# Nanobody substitutions at the surface of a YCII-related domain

The target is a YCII-related domain-containing protein from a Myxococcaceae bacterium.

Target sequence: MPTPLEPRYFLCKLLPPRASFASDMTPTERAAMESHVQYWTAKMVEGVALLFGPVLDPAGAWGVGVVRVEDEAALRRLQDEDPAIRAGIGLRYETLPMARVVSPIVEA

Starting nanobody, numbered sequentially along the chain: EVQLVESGGGLVQAGGSLGLSCSASGLTFSIAVLGWYRQAPGKQREFVARITSGGTIDYADTVKGRFTISRDNAKNTVYLQMNSLKPEDTAVYYCSSLGISMAEYWGQGTLVTVSS

A model of the two together, with the target as the first chain:
């Protein structure tokens, strides 16, 4: 019998197909990334995404997100539905569970 | 559509100063990362300066102490003040932005020529 569980938090790293991706996106790649932003903005409104944005790594920019979900299966569905992933342009996620999230007060 | 338009380029004598500006439209300027790059004839484009939305600034070693990047969010404009110019600073200077989507956008460039 399933036990009610607290929400789970995950650090999600969206890794580009090449180090130069931010500087040389094709029109197709730009469109996918615009849809990606709209997708996760909607997930923030739903309370699923706590934050997301680009990280200025000297080895090439990549995307970070922190999400709150019921379990890993829910996370995989969210990531599989991400327009950036569905576009099939070589973007991939690396994901790590977080033990706890501490953040400033945020209105519900 | 995102547009970046540089201005302020021109001819200046070595040791002189020149200010560049870049007007941005079609993006949320207050959260963008803005930068300047340059490309001399026959050379690869190189990083000059960058300023984040939080105010963190980075410079290439070759321009530290001589160049100053700043931003004015009310005017959607990023600036590059160039002092103590050298002939080696001769290049086309490009404004850049990085938004939430990770996409970089570039201006058309403005030519800076430093004569001896």
């Amino acid at each position: 019998m399933p036990t009610p569980l607290e929400p789970r938090y995950f650090l999600c790293k969206l890794l580009p197909p090449r180090a130069s991706f931010a500087s040389d996106m094709t029109p197709t790649e730009r469109a996918a990334m615009e849809s990606h932003v709209q997708y996760w903005t909607a997930k923030m409104v739903e309370g699923v995404a706590l934050l997301f944005g680009p990280v200025l790594d000297p080895a090439g920019a990549w995307g970070v997100g922190v999400v709150r979900v019921e379990d890993e299966a829910a996370l995989r569905r969210l990531q599989d539905e991400d327009p950036a992933i569905r576009a099939g342009i070589g973007l991939r996620y690396e994901t790590l569970p977080m033990a706890r999230v501490v953040s400033p007060i945020v209105e519900a | 559509e995102v547009q970046l338009v540089e201005s302020g380029g021109g001819l200046v004598q070595a040791g002189g100063s020149l200010g560049l500006s870049c007007s941005a439209s079609g993006l949320t300027f207050s959260i963008a990362v803005l930068g300047w790059y340059r490309q001399a004839p026959g050379k690869q484009r190189e990083f000059v300066a960058r300023i984040t939305s939080g105010g963190t600034i980075d410079y290439a070693d070759t321009v530290k102490g001589r160049f100053t990047i700043s931003r004015d969010n009310a005017k959607n404009t990023v600036y590059l003040q160039m002092n103590s110019l050298k002939p080696e600073d001769t290049a086309v200077y490009y404004c850049s932005s990085l938004g939430i989507s990770m996409a970089e956008y570039w201006g058309q460039g403005t030519l800076v020529t430093v004569s001896s």

All structures and effects described here come from computational prediction and comparison, and none has been measured.

## CDR3 and the target around Ala22 and Pro54

The first mutant carries p.Gly99Arg in the binder's CDR3, where the glycine only grazes target Pro54. It ranks level with the starting design and is not kept. The arginine also just brushes Pro54, so the longer side chain seems to fit without finding a useful partner.

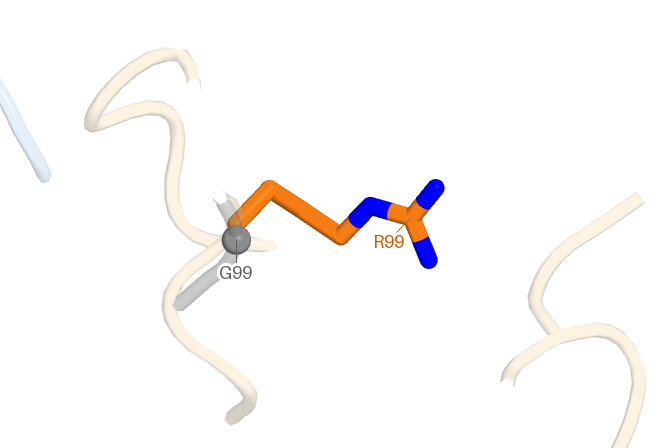
Close-up of p.Gly99Arg, with the old side chain gray and the new one orange; target residues are blue in these views, but none is near enough to be drawn here. The close-ups each come from a single predicted structure, whose polar contacts are dashed; the text follows the consensus of the predictions, so the two can differ.

The next mutant combines p.Gly99Arg with p.Glu104Met. Binder Glu104 rests against target Ala22 and Ser23, with backbone hydrogen bonds to target Ala22 and Arg30. The pair is computed to be favorable and becomes the best design so far. Met104 keeps these contacts, while Arg99 remains at the fringe of Pro54. Elsewhere, binder Arg50 now meets target Leu56, binder Met102 reaches target Ala61, and framework Trp106 touches target Ser23. Since Arg99 alone made no difference, the gain probably comes from Met104 or from the combination. Backbone hydrogen bonds do not require a particular side chain, and an uncharged one may settle more easily beside Ala22.

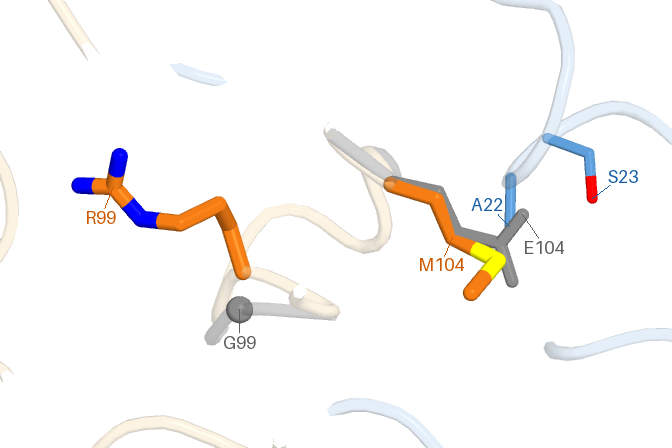
Close-up of p.Gly99Arg and p.Glu104Met with target Ala22 and Ser23.

Binder Met102 lies against target Pro54, Ala61 and Trp62, and p.Met102Gly removes its side chain. This mutant ranks far worse than the best design so far. The model can no longer place the binder reliably, so there are no new contacts to interpret. Methionine probably serves as a hydrophobic anchor, and glycine would leave that nonpolar patch unfilled.

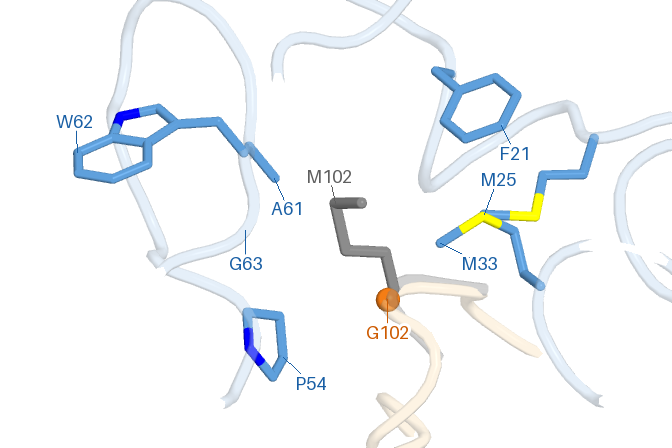
Close-up of p.Met102Gly with target Phe21, Met25, Met33, Pro54, Ala61, Trp62 and Gly63.

One position along, p.Ala103Gly takes away a methyl group that contacts target Met25 and Arg30. The substitution is predicted to be damaging, and the binder's placement is again uncertain. Even a methyl may be useful packing material, and glycine may also make the loop too flexible to hold its shape.

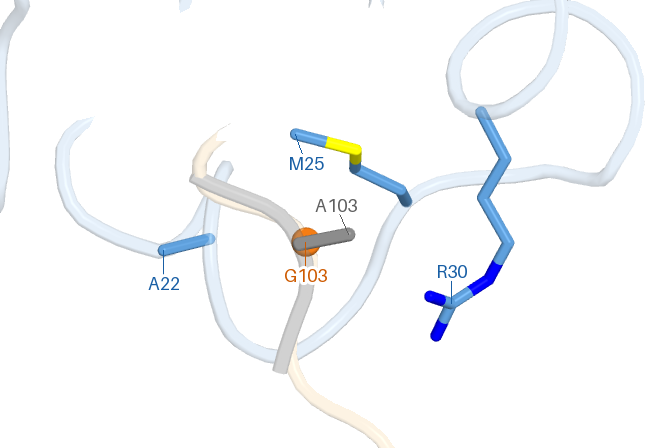
Close-up of p.Ala103Gly with target Ala22, Met25 and Arg30.

## The target's Leu56 loop and Val37

In CDR2, p.Arg50Tyr replaces an arginine that leans on target Leu56. It is predicted to be tolerated, with no gain, so Arg50 stays. Tyrosine also covers Leu56, although binder Met102 loses touch with target Ala61. Leucine has no charge to pair with, so an aromatic ring can plausibly stand in for the aliphatic stem of arginine.

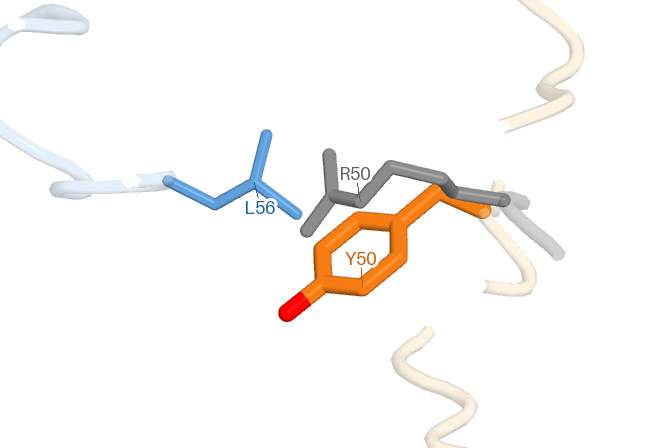
Close-up of p.Arg50Tyr with target Leu56.

Back in CDR3, p.Ile100Tyr enlarges a residue that sits against target Val37. The mutant is inferior by the score, and it yields no dependable binding arrangement. One possible reason is that the space beside Val37 suits a compact aliphatic group and cannot take a long, rigid ring with a polar tip.

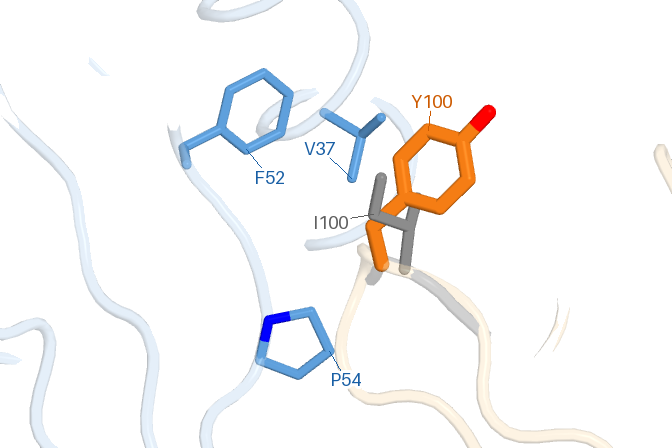
Close-up of p.Ile100Tyr with target Val37, Phe52 and Pro54.

Binder Leu98 contacts target Pro54 and Leu56, and p.Leu98Met trades it for an unbranched side chain. This is predicted to be advantageous, and Met98 joins Arg99 and Met104 in the best design so far. The methionine has the same partners as the leucine, while binder Ser101 gains contact with target Glu34. Its flexibility may let CDR3 settle a little differently, though the contacts alone do not establish the cause.

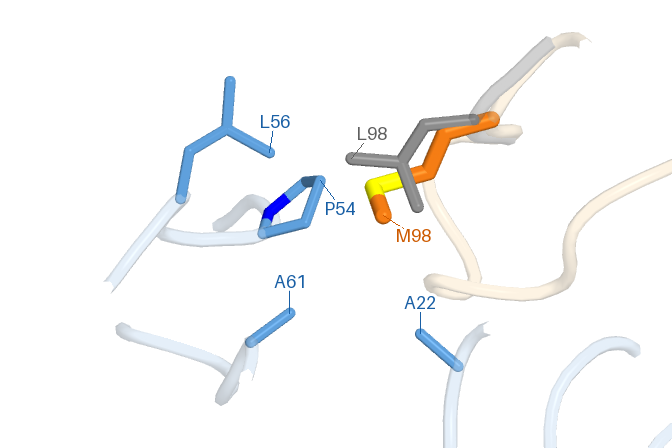
Close-up of p.Leu98Met with target Ala22, Pro54, Leu56 and Ala61.

## The target helix at Arg30

The substitution p.Tyr105Glu puts an acid where the binder's tyrosine lies against target Arg30. The mutant ranks far better and is carried forward as the best design so far. Glu105 forms a salt bridge with Arg30, and this pairing of opposite charges is the likely source of the gain. It appears to outweigh two side effects: binder Arg99 comes close to the like charge of target Arg30, and binder Met104 no longer nestles against target Ala22.

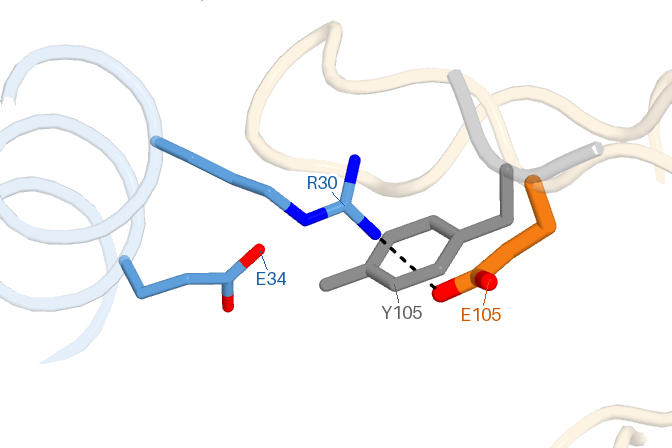
Close-up of p.Tyr105Glu with target Arg30 and Glu34.

Next, p.Ala103Ser and p.Glu105Lys are made together. Binder Ala103 touches target Met25 and Arg30, and binder Glu105 is paired with that same arginine. The combination is computed to be unfavorable. Ser103 keeps the alanine's partners, but Lys105 finds no stable contact. Target Glu34 also loses the salt bridge with binder Arg99 and the hydrogen bond and packing with binder Ser101 that it has in the best design so far. New contacts, from binder Val33 to target Leu56 and from binder Met102 to target Ala22 and Met25, do not make up the difference. Reversing the charge beside Arg30 is a plausible cause, but the serine's share cannot be separated out.

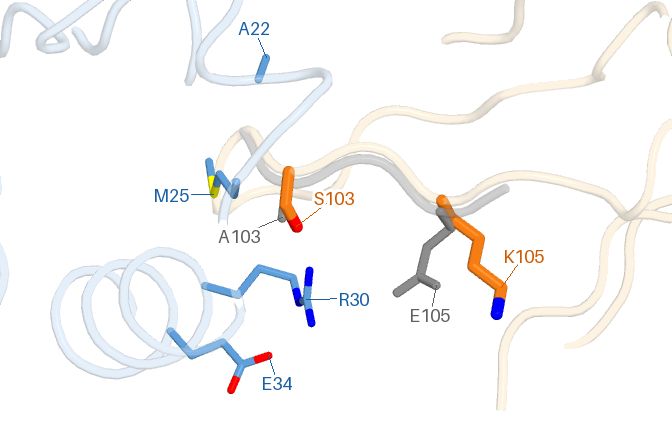
Close-up of p.Ala103Ser and p.Glu105Lys with target Ala22, Met25, Arg30 and Glu34.

## Nonpolar contacts at target Phe52 and Leu56

Another double mutant joins p.Val33Tyr in CDR1 with p.Ile100Thr in CDR3. Binder Val33 makes only glancing contact with target Leu56, whereas binder Ile100 now sits against both target Val37 and Phe52. This mutant ranks worse. Tyr33 engages Leu56 more fully, but Thr100 keeps Val37 and loses Phe52. Binder Trp106 leaves target Ser23, binder Met104 returns to target Ala22, and binder Arg99 moves away from target Arg30. A polar threonine may suit this hydrophobic spot poorly, although either substitution could be responsible.

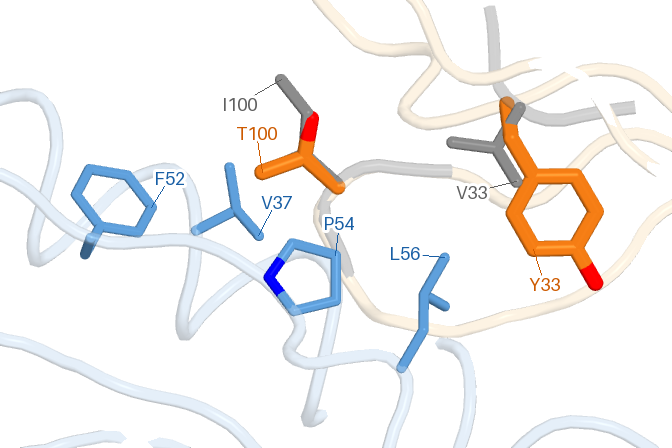
Close-up of p.Val33Tyr and p.Ile100Thr with target Val37, Phe52, Pro54 and Leu56.

With p.Arg50Asn, the CDR2 side chain resting on target Leu56 becomes short and polar. The result is inferior by the score. Asn50 hardly reaches the leucine, and renewed contact between binder Met104 and target Ala22 does not compensate. Given that tyrosine is tolerated here, the position probably needs reach and nonpolar surface more than positive charge.

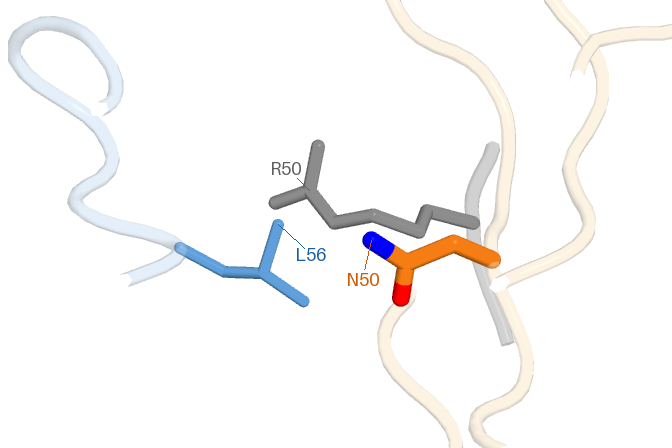
Close-up of p.Arg50Asn with target Leu56.

## CDR3 against target Met33, Glu34 and Trp62

Binder Ser101 fits against target Met33 and Glu34 and hydrogen-bonds to the glutamate. Replacing it through p.Ser101His is predicted to be highly damaging. Histidine touches both residues and adds target Val37, but the hydrogen bond is gone. Binder Arg99 loses its salt bridge with Glu34 and moves away from target Arg30, while binder Met104 regains target Ala22. The bulkier ring probably disrupts the polar arrangement around Glu34, a loss that extra packing does not repay.

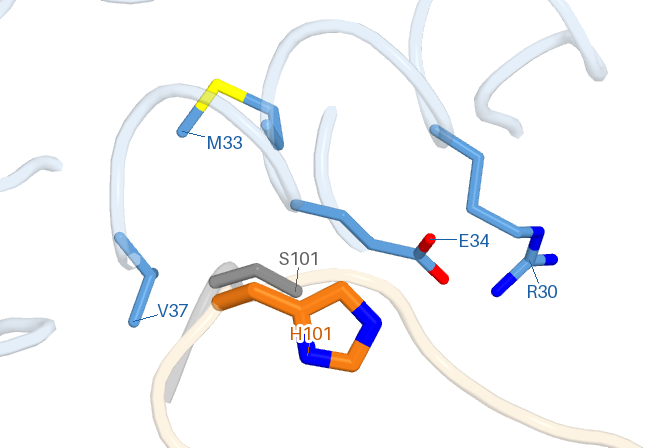
Close-up of p.Ser101His with target Arg30, Met33, Glu34 and Val37.

The substitution p.Met102Gln keeps roughly the length of a side chain that now contacts target Phe21, Pro54, Ala61 and Trp62. It is computed to be strongly unfavorable. Glutamine still reaches Pro54 and Trp62 but loses Phe21 and Ala61. Together with the glycine mutant, this suggests that the site needs both bulk and hydrophobicity, since an amide is costly to bury among nonpolar groups.

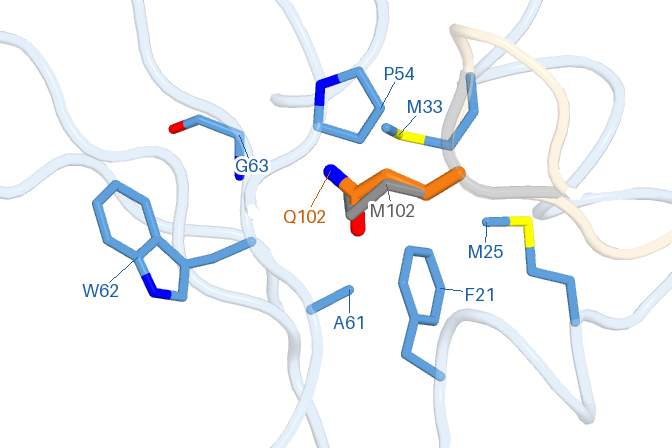
Close-up of p.Met102Gln with target Phe21, Met25, Met33, Pro54, Ala61, Trp62 and Gly63.

The pair p.Arg99Gln and p.Ser101Asn alters the binder's partners of target Glu34. Arg99 lies along Glu34 and forms a salt bridge with it, despite being near target Arg30, and Ser101 supplies its hydrogen bond and touches target Met33. The mutant ranks far worse. Gln99 merely skims target Pro54, and Asn101 retains only Met33. Binder Met102 picks up target Met33, binder Met104 meets target Ala22, and binder Trp106 hydrogen-bonds to the backbone of target Ser23. Losing hold of Glu34 probably outweighs all of these, though the blame cannot be divided between the substitutions. Arg99 made no difference when first introduced, but it may matter in this later setting.

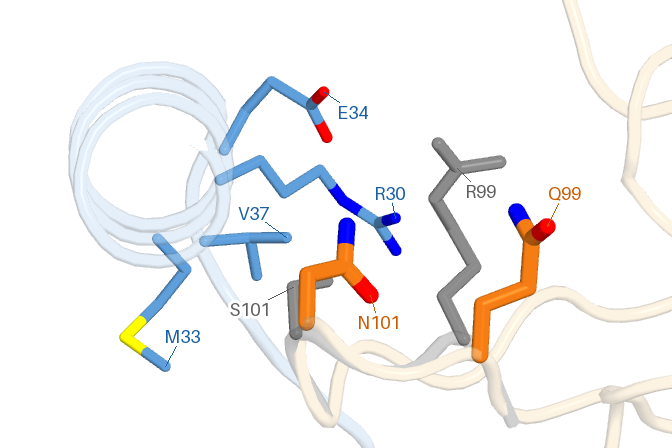
Close-up of p.Arg99Gln and p.Ser101Asn with target Arg30, Met33, Glu34 and Val37.

## Side-chain shape at target Val37 and Leu56

The substitution p.Ile100Val trims one carbon from the binder residue contacting target Val37 and Phe52. It is predicted to be tolerated but brings no advantage, so Ile100 remains. Valine keeps both partners, whereas the similarly shaped threonine lost Phe52 in its double mutant. That fits a preference for a compact, branched, nonpolar side chain.

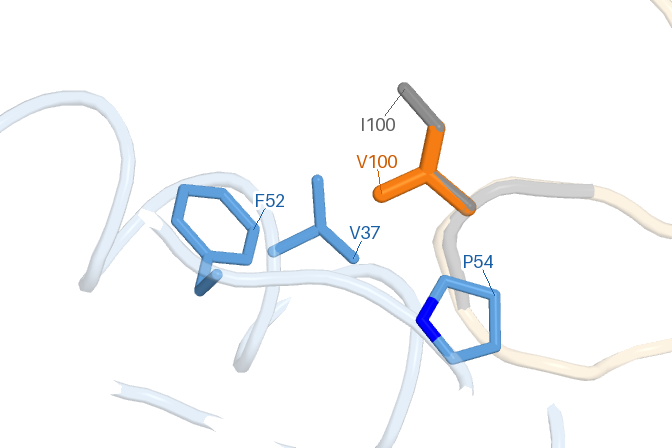
Close-up of p.Ile100Val with target Val37, Phe52 and Pro54.

Binder Arg50 still rests on target Leu56 when p.Arg50Tyr is tried again, now alongside Met98 and Glu105. The mutant ranks about the same as the best design so far and is not adopted. Tyrosine maintains the Leu56 contact, and binder Met102 gains target Ala22. Agreement across both backgrounds supports the idea that either large side chain can cover this leucine.

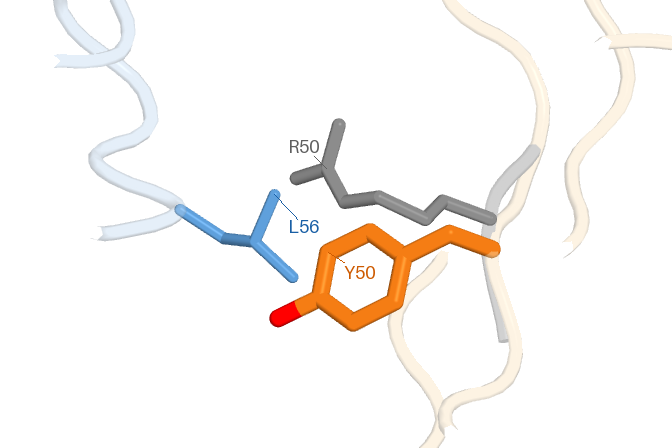
Close-up of p.Arg50Tyr with target Leu56.

## The whole interface

The best design overall carries p.Leu98Met, p.Gly99Arg, p.Glu104Met and p.Tyr105Glu. It ranks far better than the starting nanobody, and its interface is predicted with confidence.

Final sequence: EVQLVESGGGLVQAGGSLGLSCSASGLTFSIAVLGWYRQAPGKQREFVARITSGGTIDYADTVKGRFTISRDNAKNTVYLQMNSLKPEDTAVYYCSSMRISMAMEWGQGTLVTVSS

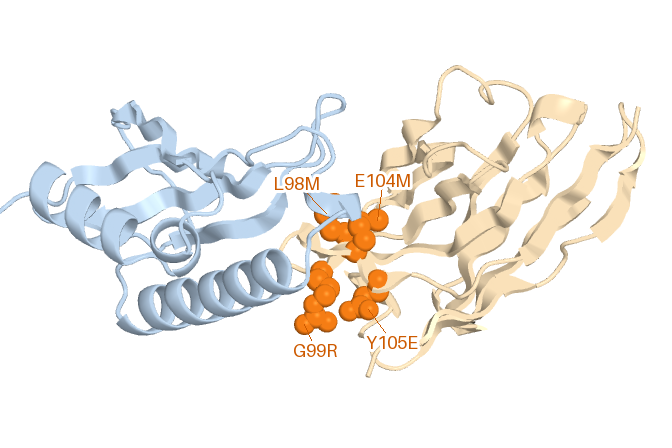
The whole final complex, with the target pale blue, the binder pale orange and the side chains that differ from the start shown as orange spheres.

The predictions favor an interface carried mainly by CDR3. Its hydrophobic part consists of binder Met102 against target Phe21, Pro54, Ala61 and Trp62, isoleucine or valine at binder position 100 against target Val37 and Phe52, and binder Met98 over target Pro54 and Leu56. A large residue at binder position 50, arginine or tyrosine, also covers Leu56. Binder Ala103 fits against target Met25 and Arg30, and binder Met104 holds target Ala22 and Arg30 through backbone hydrogen bonds.

At the target's charged helix, the predictions favor complementary partners: glutamate at binder position 105 for Arg30, and binder Arg99 with the small, hydrogen-bonding Ser101 for Glu34. They disfavor glycine at binder positions 102 and 103, a polar amide at 102, bulky rings at 100 and 101, and a short polar residue at 50. On the less direct evidence of double mutants, a positive charge at binder position 105 and changes that release target Glu34 are also best avoided.